# Pairing a minibinder with a strand of SoxY

An exposed β-strand poses a particular chemical problem: its backbone offers hydrogen bonds to almost any partner strand, so recognition must also draw on the surrounding side chains. On the thiosulfate oxidation carrier protein SoxY from Thermaceae, those surroundings mix hydrophobic residues, polar groups and positive charge. What should a 69-residue minibinder set against them? All structures and outcomes described here come from computation, not from experiment.

Target sequence: MNRRRFLKASAATVAASVLAAQVGALAQGALEGEDLANLEKGLQAHLGKGYKDLVPSNAIKLTAPQIAESGANVPVEIEVNLPAEQVKAIHCFCDKNANPLLFSFQLLGGGVQPYYATRVRVAETAPVRAVVETKDGRLLVASQGVRVTVGGCG

Starting binder: GGYTVILQYNPDEMRGILRIYDDDDGENVILVFKQNNYSKDKAFEILKERAKDYFEEHGIKYRIIEEDQ

The two are predicted to dock like this:
Amino acid sequence: MNRRRFLKASAATVAASVLAAQVGALAQGALEGEDLANLEKGLQAHLGKGYKDLVPSNAIKLTAPQIAESGANVPVEIEVNLPAEQVKAIHCFCDKNANPLLFSFQLLGGGVQPYYATRVRVAETAPVRAVVETKDGRLLVASQGVRVTVGGCG
Amino acid sequence: GGYTVILQYNPDEMRGILRIYDDDDGENVILVFKQNNYSKDKAFEILKERAKDYFEEHGIKYRIIEEDQ
């Protein structure tokens, strides 16, 4: 995929760039401002780590909608393409929730597989982040921006 | 054979907790799951559904104990 060639297109590229900037600003906003501060607090409180300790990884398949009409019960699925014996825990955060830790899933034995699907509360438009703790001490991350539509439903 | 599922709720943190013990492996917990940001009733509904899907799909015997702590 060649993004530079795609960005050289006409006025449609300008509109796409604005939309990409809004989506990028959502993800970047979680990195640069008040939104990151709440995530950092949650990471410190629950994992004793900071955002800079998270390593992006393709081993994590995070499935969540890009747009949810309501944040009350947003479906989230996390699949970790690593041997189960290497995975200590799967955590899920949402940057703008008052308690940013949405759930935690600890694999302690019994052949439990590193997969979980549930519904979560997303308080407002924010990144949802799957954070996988490996037994060798790494913190792997995959993120998905979730837009909650205001006034879309009750 | 079989499994014991213990459900707990911490109202101060709005957290449902599910622990699974293998009845044949004594005191060892094999899985801990925590679900935040829901009331006790909703958290337990989610956690019970998760346990049901995990064990009943595989025909595995289990029992659920709800604790009030």
């Amino acid at each position: 995929m060649n993004r530079r060639r795609f960005l050289k297109a006409s006025a449609a590229t300008v509109a796409a760039s604005v939309l990409a900037a809004q989506v990028g600003a959502l993800a970047q906003g979680a990195l640069e401002g008040e939104d990151l501060a709440n995530l950092e607090k949650g990471l410190q409180a629950h994992l004793g780590k900071g955002y800079k300790d998270l390593v992006p990884s393709n081993a994590i398949k995070l499935t969540a909608p890009q747009i949810a009409e309501s944040g009350a019960n947003v479906p989230v699925e996390i699949e970790v393409n690593l041997p189960a014996e290497q995975v200590k825990a799967i955590h899920c955060f949402c940057d703008k929730n008052a308690n940013p830790l949405l759930f935690s899933f600890q694999l302690l034995g019994g052949g439990v597989q590193p997969y979980y699907a549930t519904r979560v509360r997303v308080a407002e438009t924010a990144p949802v982040r799957a954070v996988v703790e490996t037994k060798d001490g790494r913190l792997l991350v995959a993120s998905q921006g979730v837009r909650v539509t205001v006034g879309g439903c009750g | 054979g079989g499994y014991t599922v213990i459900l707990q709720y911490n109202p101060d943190e709005m957290r449902g907790i599910l622990r699974i013990y293998d009845d044949d492996d004594g005191e060892n917990v094999i899985l801990v799951f925590k679900q935040n940001n829901y009331s006790k009733d909703k958290a337990f509904e989610i956690l019970k559904e998760r346990a049901k899907d995990y064990f009943e799909e595989h025909g595995i015997k289990y029992r659920i104990i709800e604790e009030d702590q």

The binder's third strand, Ile30 to Asn36, runs alongside target residues Leu102 to Gly109. Throughout, residues numbered up to 69 are the binder's, and higher numbers are the target's. Each variant is made from, and compared with, the best design so far, called the parent.

## The pairing strand and the loop beyond it

What does L31M/V32T do to a stretch where Leu31 rests against target Phe105 and Val112, and Val32 pairs with the backbone of Gln106? The ranking stays about the same, and the parent is kept. Met31 and Thr32 preserve those contacts, although Ile30 stops packing against Gly109 and Gly110. The similar bulk of the old and new side chains probably explains the tolerance.

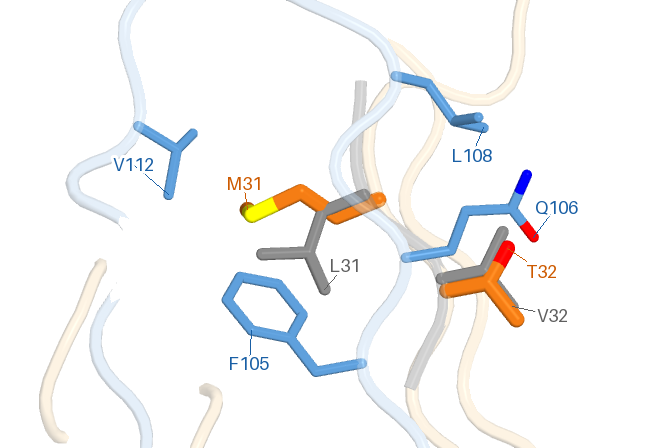
L31M/V32T near target Phe105, Gln106 and Val112, with old side chains in gray, new ones in orange and target residues in blue. Throughout, dashed lines are the polar contacts of just the one model drawn; the text goes by what most predictions agree on, which may be fewer bonds.

Gln35 hydrogen-bonds to target Thr118 and the backbone of Arg119. What happens when Q35E turns its amide into a carboxylate? The variant ranks worse, and its position on the target is uncertain. Glutamate has nearly the same shape but cannot donate a hydrogen bond, which may be what this site requires.

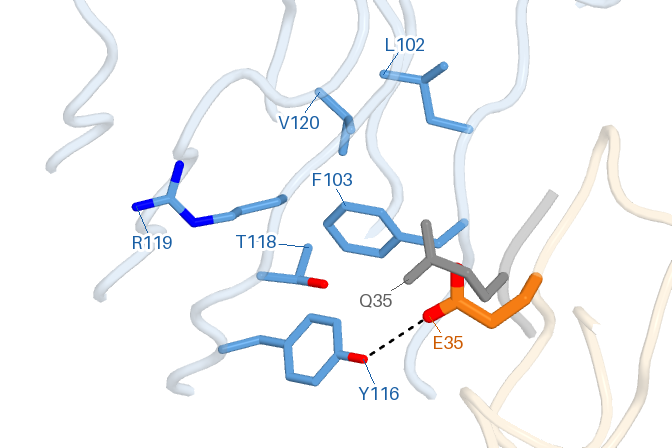
Q35E beside target Tyr116, Thr118 and Arg119.

Just past the strand, Tyr38 lies against target Val120 and Arg121 and hydrogen-bonds to Asn73 and the backbones of Ala72 and Arg121. How does Y38M fare? It is predicted to diminish binding greatly. No reliable arrangement of the complex emerges, but methionine lacks both the ring and the hydroxyl, and either could matter.

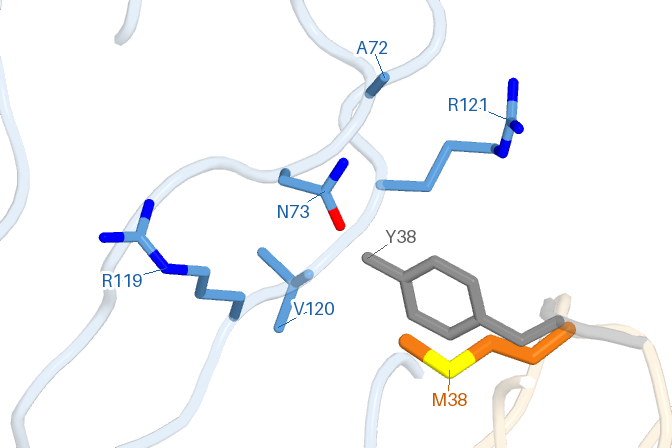
Y38M, superimposed on the parent's pose, near target Ala72, Asn73, Val120 and Arg121.

What about F33P, in the middle of the strand, where Phe33 contacts target Phe103, Ser104, Phe105 and Tyr116? This ranks far worse, and the binder cannot be placed with confidence. Proline has no backbone NH and restricts the chain's geometry, so it probably distorts the strand as well as removing packing surface.

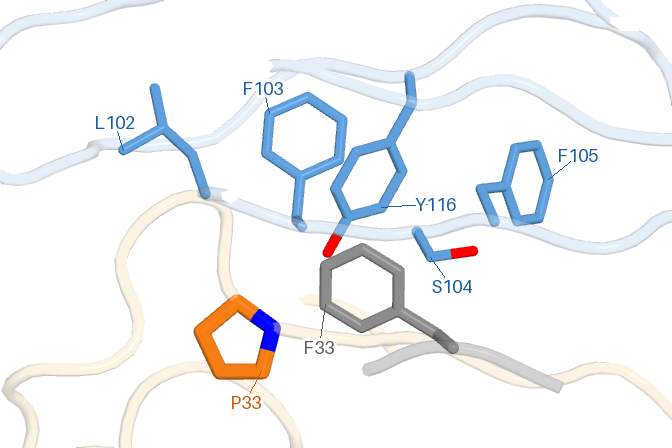
F33P, overlaid on the parent's pose, with target Phe103, Ser104, Phe105 and Tyr116.

## The helix beside the strand

From the binder's first helix, Arg50 leans on target Tyr116. What follows when R50F exchanges its charge for an aromatic ring? The mutation is predicted to boost binding greatly, and this variant becomes the parent.

Phe50 reaches Phe105 as well as Tyr116. Nearby, Phe33 shifts from Tyr116 to Thr118, and binder Glu49 forms a salt bridge with Arg119. A neutral ring likely suits this aromatic patch because it covers hydrophobic surface without the cost of stripping water from a charge.

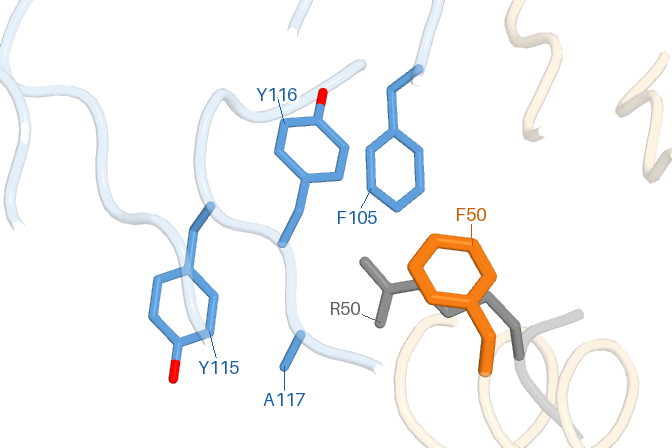
R50F beside target Phe105 and Tyr116.

## The strand's ends and adjoining loops

Ile30 pairs with the backbone of target Leu108 and Gly109 and nestles against Gly109, while Val32 pairs with Gln106. Where does I30L/V32N rank? Far worse than the parent. The backbone bonds survive and binder Tyr54 gains contact with Val112, but Leu30 does not pack against Gly109. Both mutations remove β-branched residues, which favor strands; that may contribute, though neither can be blamed alone.

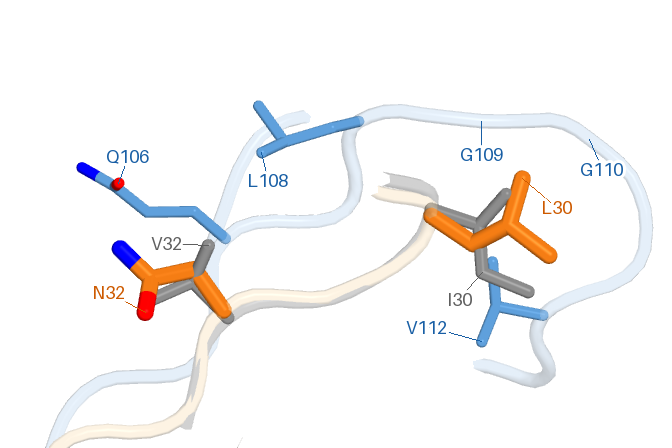
I30L/V32N along target Gln106, Leu108 and Gly109.

At the strand's other end, Asn36 pairs with target Leu102, and its side chain hydrogen-bonds to the backbone of Leu101. Does N36M suit these leucine neighbors? It is predicted to diminish binding sharply. Met36 packs against them, and Asn37 takes over bonding to Leu101, but Gln35 loses its hydrogen bonds to Thr118 and Arg119. Added hydrophobic contact apparently cannot pay for a disturbed polar network.

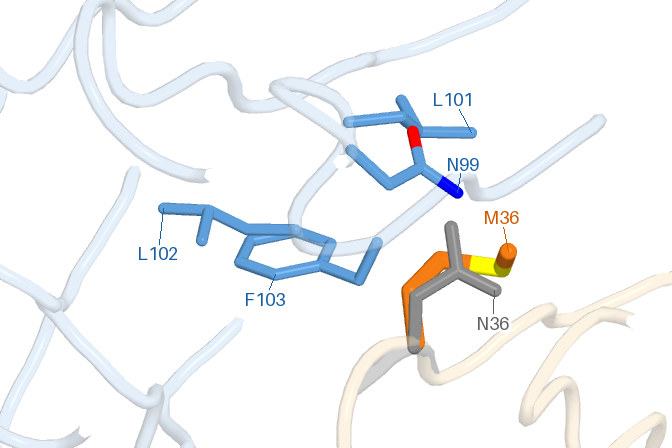
N36M beside target Asn99, Leu101 and Leu102.

How does V29M/Q35R perform, lengthening both Val29, which touches target Leu108, and Gln35, the partner of Thr118 and Arg119? It ranks far worse, with no dependable binding geometry. Placing arginine near the target's Arg119 could cause repulsion or crowding, but Met29 may share the responsibility.

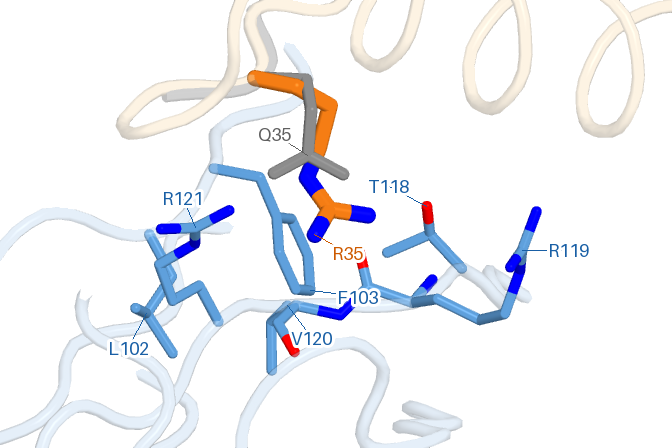
Q35R, superimposed on the parent's pose, near target Thr118, Arg119 and Arg121.

Ile30 packs against Gly109, in a glycine-rich target loop. What does I30Q achieve by offering that loop an amide? The variant ranks worse. Gln30 retains the old contacts and adds a hydrogen bond to the backbone of Gly110, while the distant salt bridge between Glu49 and Arg119 disappears. The local contacts do not explain the decline, though losing β-branching might.

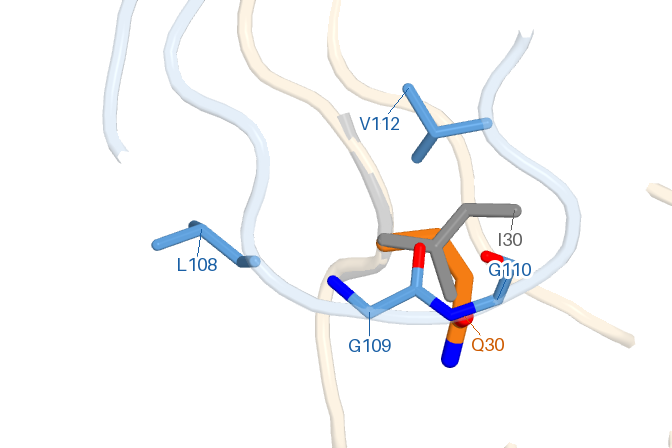
I30Q against target Leu108, Gly109 and Gly110.

In this parent, Tyr38 hydrogen-bonds to the backbones of target Ala72, Val120 and Arg121 while packing against Val120 and Arg121. What if Y38F removes only its hydroxyl? The change is predicted to diminish binding. Phe38 keeps the packing but loses the hydrogen bonds, suggesting that the hydroxyl helps anchor the loop. Elsewhere, binder Lys42 lets go of Asn73, and Phe50 of Tyr116.

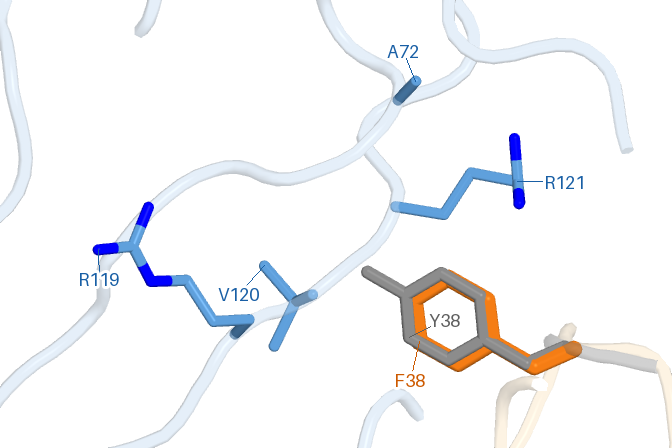
Y38F near target Ala72, Val120 and Arg121, with the parent overlaid on the variant's pose.

Is there room for I30Y/V32I, which enlarges Ile30 beside target Gly109 and Val32 opposite Gln106? This pair ranks far worse. The backbone pairing persists, Tyr30 still meets Gly109, and Ile32 adds contact with Leu108. The contacts therefore offer no explanation, and the effects of the two mutations cannot be separated.

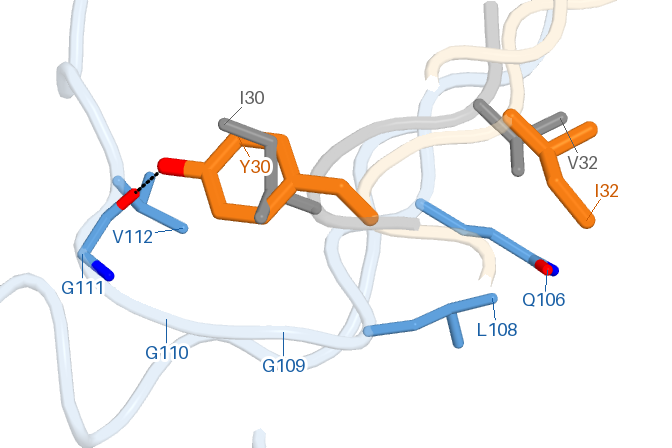
I30Y/V32I alongside target Gln106, Leu108 and Gly109.

The ring of Tyr38 lies against Val120 and the positively charged Arg121. How does the target receive the negative charge of Y38D? Predicted binding is greatly diminished, and the binder finds no well-defined placement. Any attraction to arginine seems insufficient to replace tyrosine's reach, packing and hydrogen-bond donor.

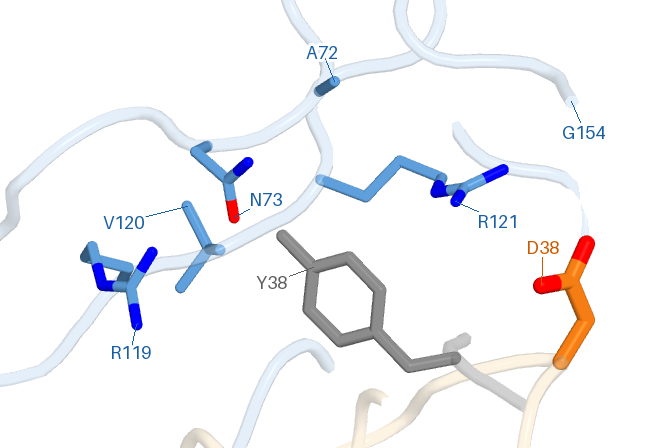
Y38D, laid over the parent's pose, near target Ala72, Arg119, Val120 and Arg121.

And Y38T, which puts a hydroxyl on a short side chain where Tyr38 reaches target Ala72, Val120 and Arg121? It too ranks far worse. Thr38 makes no lasting contact with the target, and Gln35 trades its usual partners for the backbone of Leu102. A hydroxyl seems useful here only when held far enough out, and the milder penalty for phenylalanine suggests that the ring has value of its own.

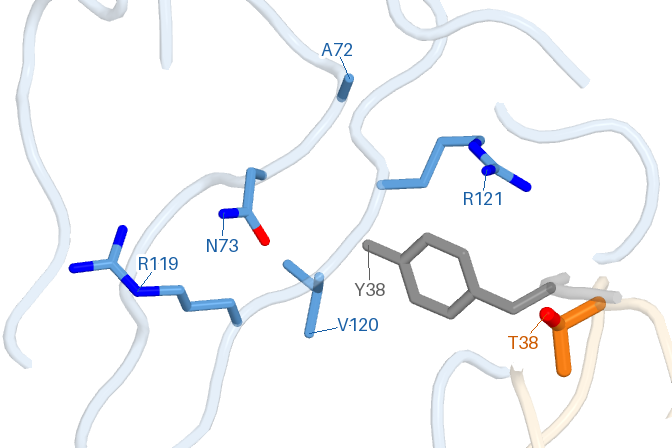
Y38T with target Ala72, Asn73, Val120 and Arg121.

What comes of N36D, which keeps the shape of Asn36 but alters the group that bonds to the backbone of target Leu101? The mutation is predicted to diminish binding severely, leaving the complex's geometry unresolved. Aspartate, like methionine, has no side-chain donor for a backbone carbonyl, so both results point to a role for asparagine's amide.

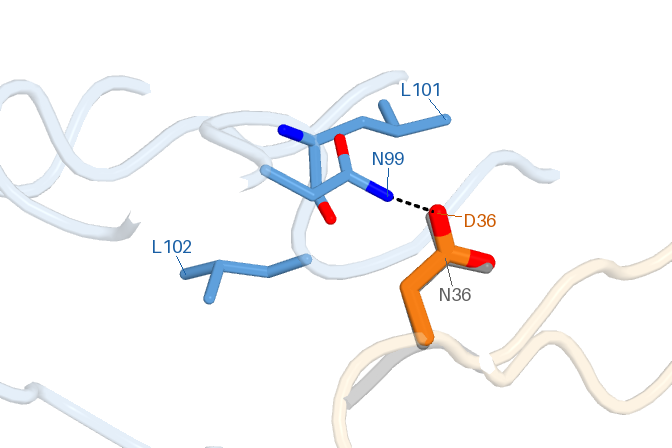
N36D near target Asn99, Leu101 and Leu102.

## Around target Leu108 and Val112

Val29 touches target Leu108 from the loop entering the strand, whereas Ile60, in another loop, has no persistent target contact. What is the effect of V29P/I60L? The variant ranks better, and both mutations pass into the new parent.

Pro29 still meets Leu108, and Leu60 only grazes Val112. Binder Tyr54 gains a hydrogen bond to the backbone of Val112, Phe50 moves from Tyr116 to Pro114, and Ile30 gains packing against Gly110 while losing its backbone bond to Gly109. Proline may steady the approach to the strand, but the credit belongs to the pair.

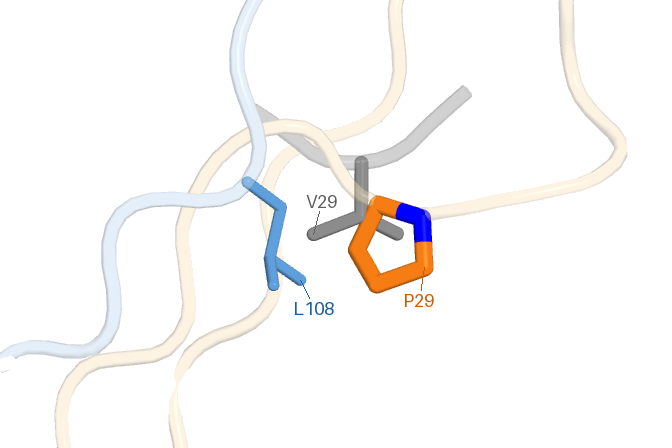
V29P beside target Leu108.

Ile30 now pairs with target Leu108 and lies against Gly109 and Gly110, while Tyr54 bonds to Val112 and covers both it and Pro114. How does I30Y/Y54K compare? It ranks far worse. Tyr30 adds hydrogen bonds to the glycine loop, but Lys54 merely brushes Gln113 and Tyr116, and binder His58 loses contact with Val112. Lost helix packing is a plausible cause, although Tyr30 also appears in an earlier unfavorable pair.

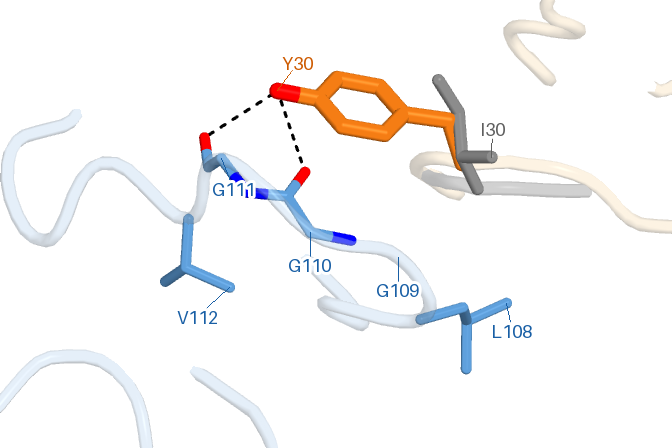
I30Y against the target loop from Leu108 to Val112.

## The aromatic patch and its rim

Glu49 forms a salt bridge with target Arg119, and Phe50 sits against Phe105 and Pro114. What does E49R/F50I make of these neighbors? It is predicted to diminish binding greatly. Arg49 has no stable partner on the target, and Ile50 reaches only Tyr116; Pro29 also loses Leu108, and Gln35 its bond to Thr118. Charge reversal and the loss of the ring could each contribute.

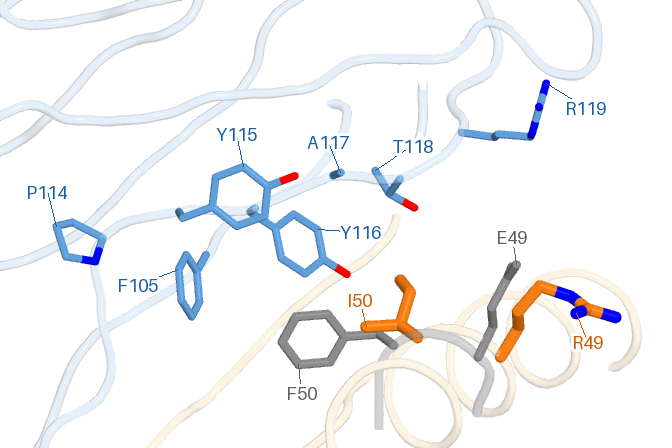
E49R/F50I near target Phe105, Pro114, Tyr116 and Arg119.

Phe33 contacts target Phe103, Phe105 and Thr118. What happens when F33I replaces its ring with a smaller, branched side chain? This variant ranks better and becomes the parent. Ile33 settles against Phe105 and Tyr116, Ile30 regains its backbone bond to Gly109, and Ile30 and Leu31 reach Val112, although Phe50 loses Pro114 and Tyr54 loses Val112. Unlike proline, isoleucine favors a β-strand, and it may let this one seat more closely while staying hydrophobic.

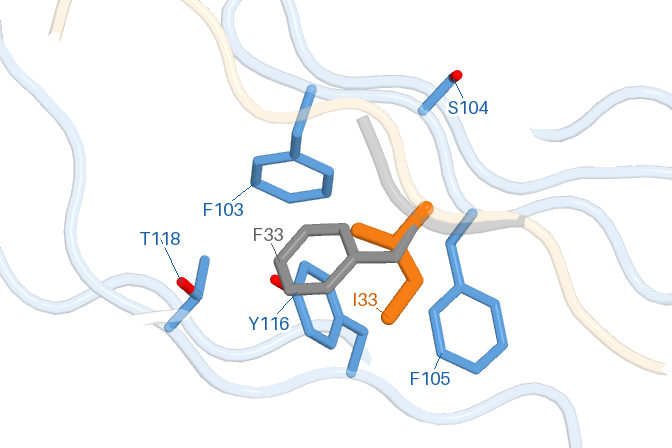
F33I among target Phe103, Phe105, Tyr116 and Thr118.

## What SoxY asks of a binder

The best design overall carries V29P/F33I/R50F/I60L. It ranks far better than the start, and its interface is predicted with confidence.

Final binder: GGYTVILQYNPDEMRGILRIYDDDDGENPILVIKQNNYSKDKAFEILKEFAKDYFEEHGLKYRIIEEDQ

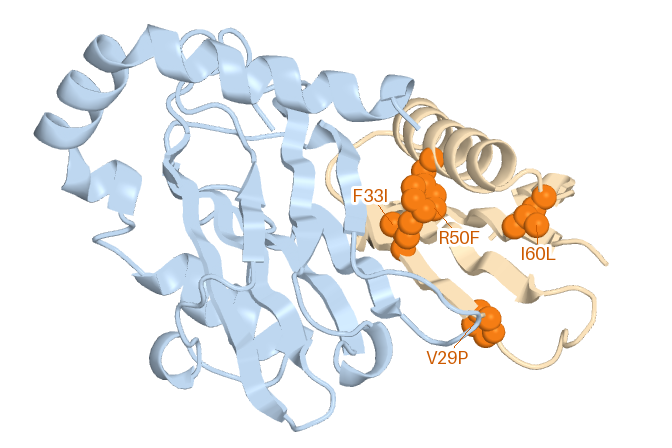
The whole final complex, with the target in pale blue, the binder in pale orange and side chains that differ from the start as orange spheres.

The predictions favor a regular strand whose residues 30, 32, 34 and 36 pair with the target's backbone, with isoleucine at 30 and a small β-branched residue at 32. Over target Phe105 and Tyr116, they favor hydrophobic cover from Ile33 on the strand and Phe50 on the helix. Pro29 and Leu60 are supported only as a pair.

At the polar end, the predictions prefer neutral amides at 35 and 36, and tyrosine at 38 for both its ring and its hydroxyl. Glu49 complements target Arg119, though its contribution is never isolated. They disfavor proline in mid-strand, acids at 35, 36 or 38, and exchanging the amide of Asn36 for hydrophobic bulk, even when that adds contact with the target.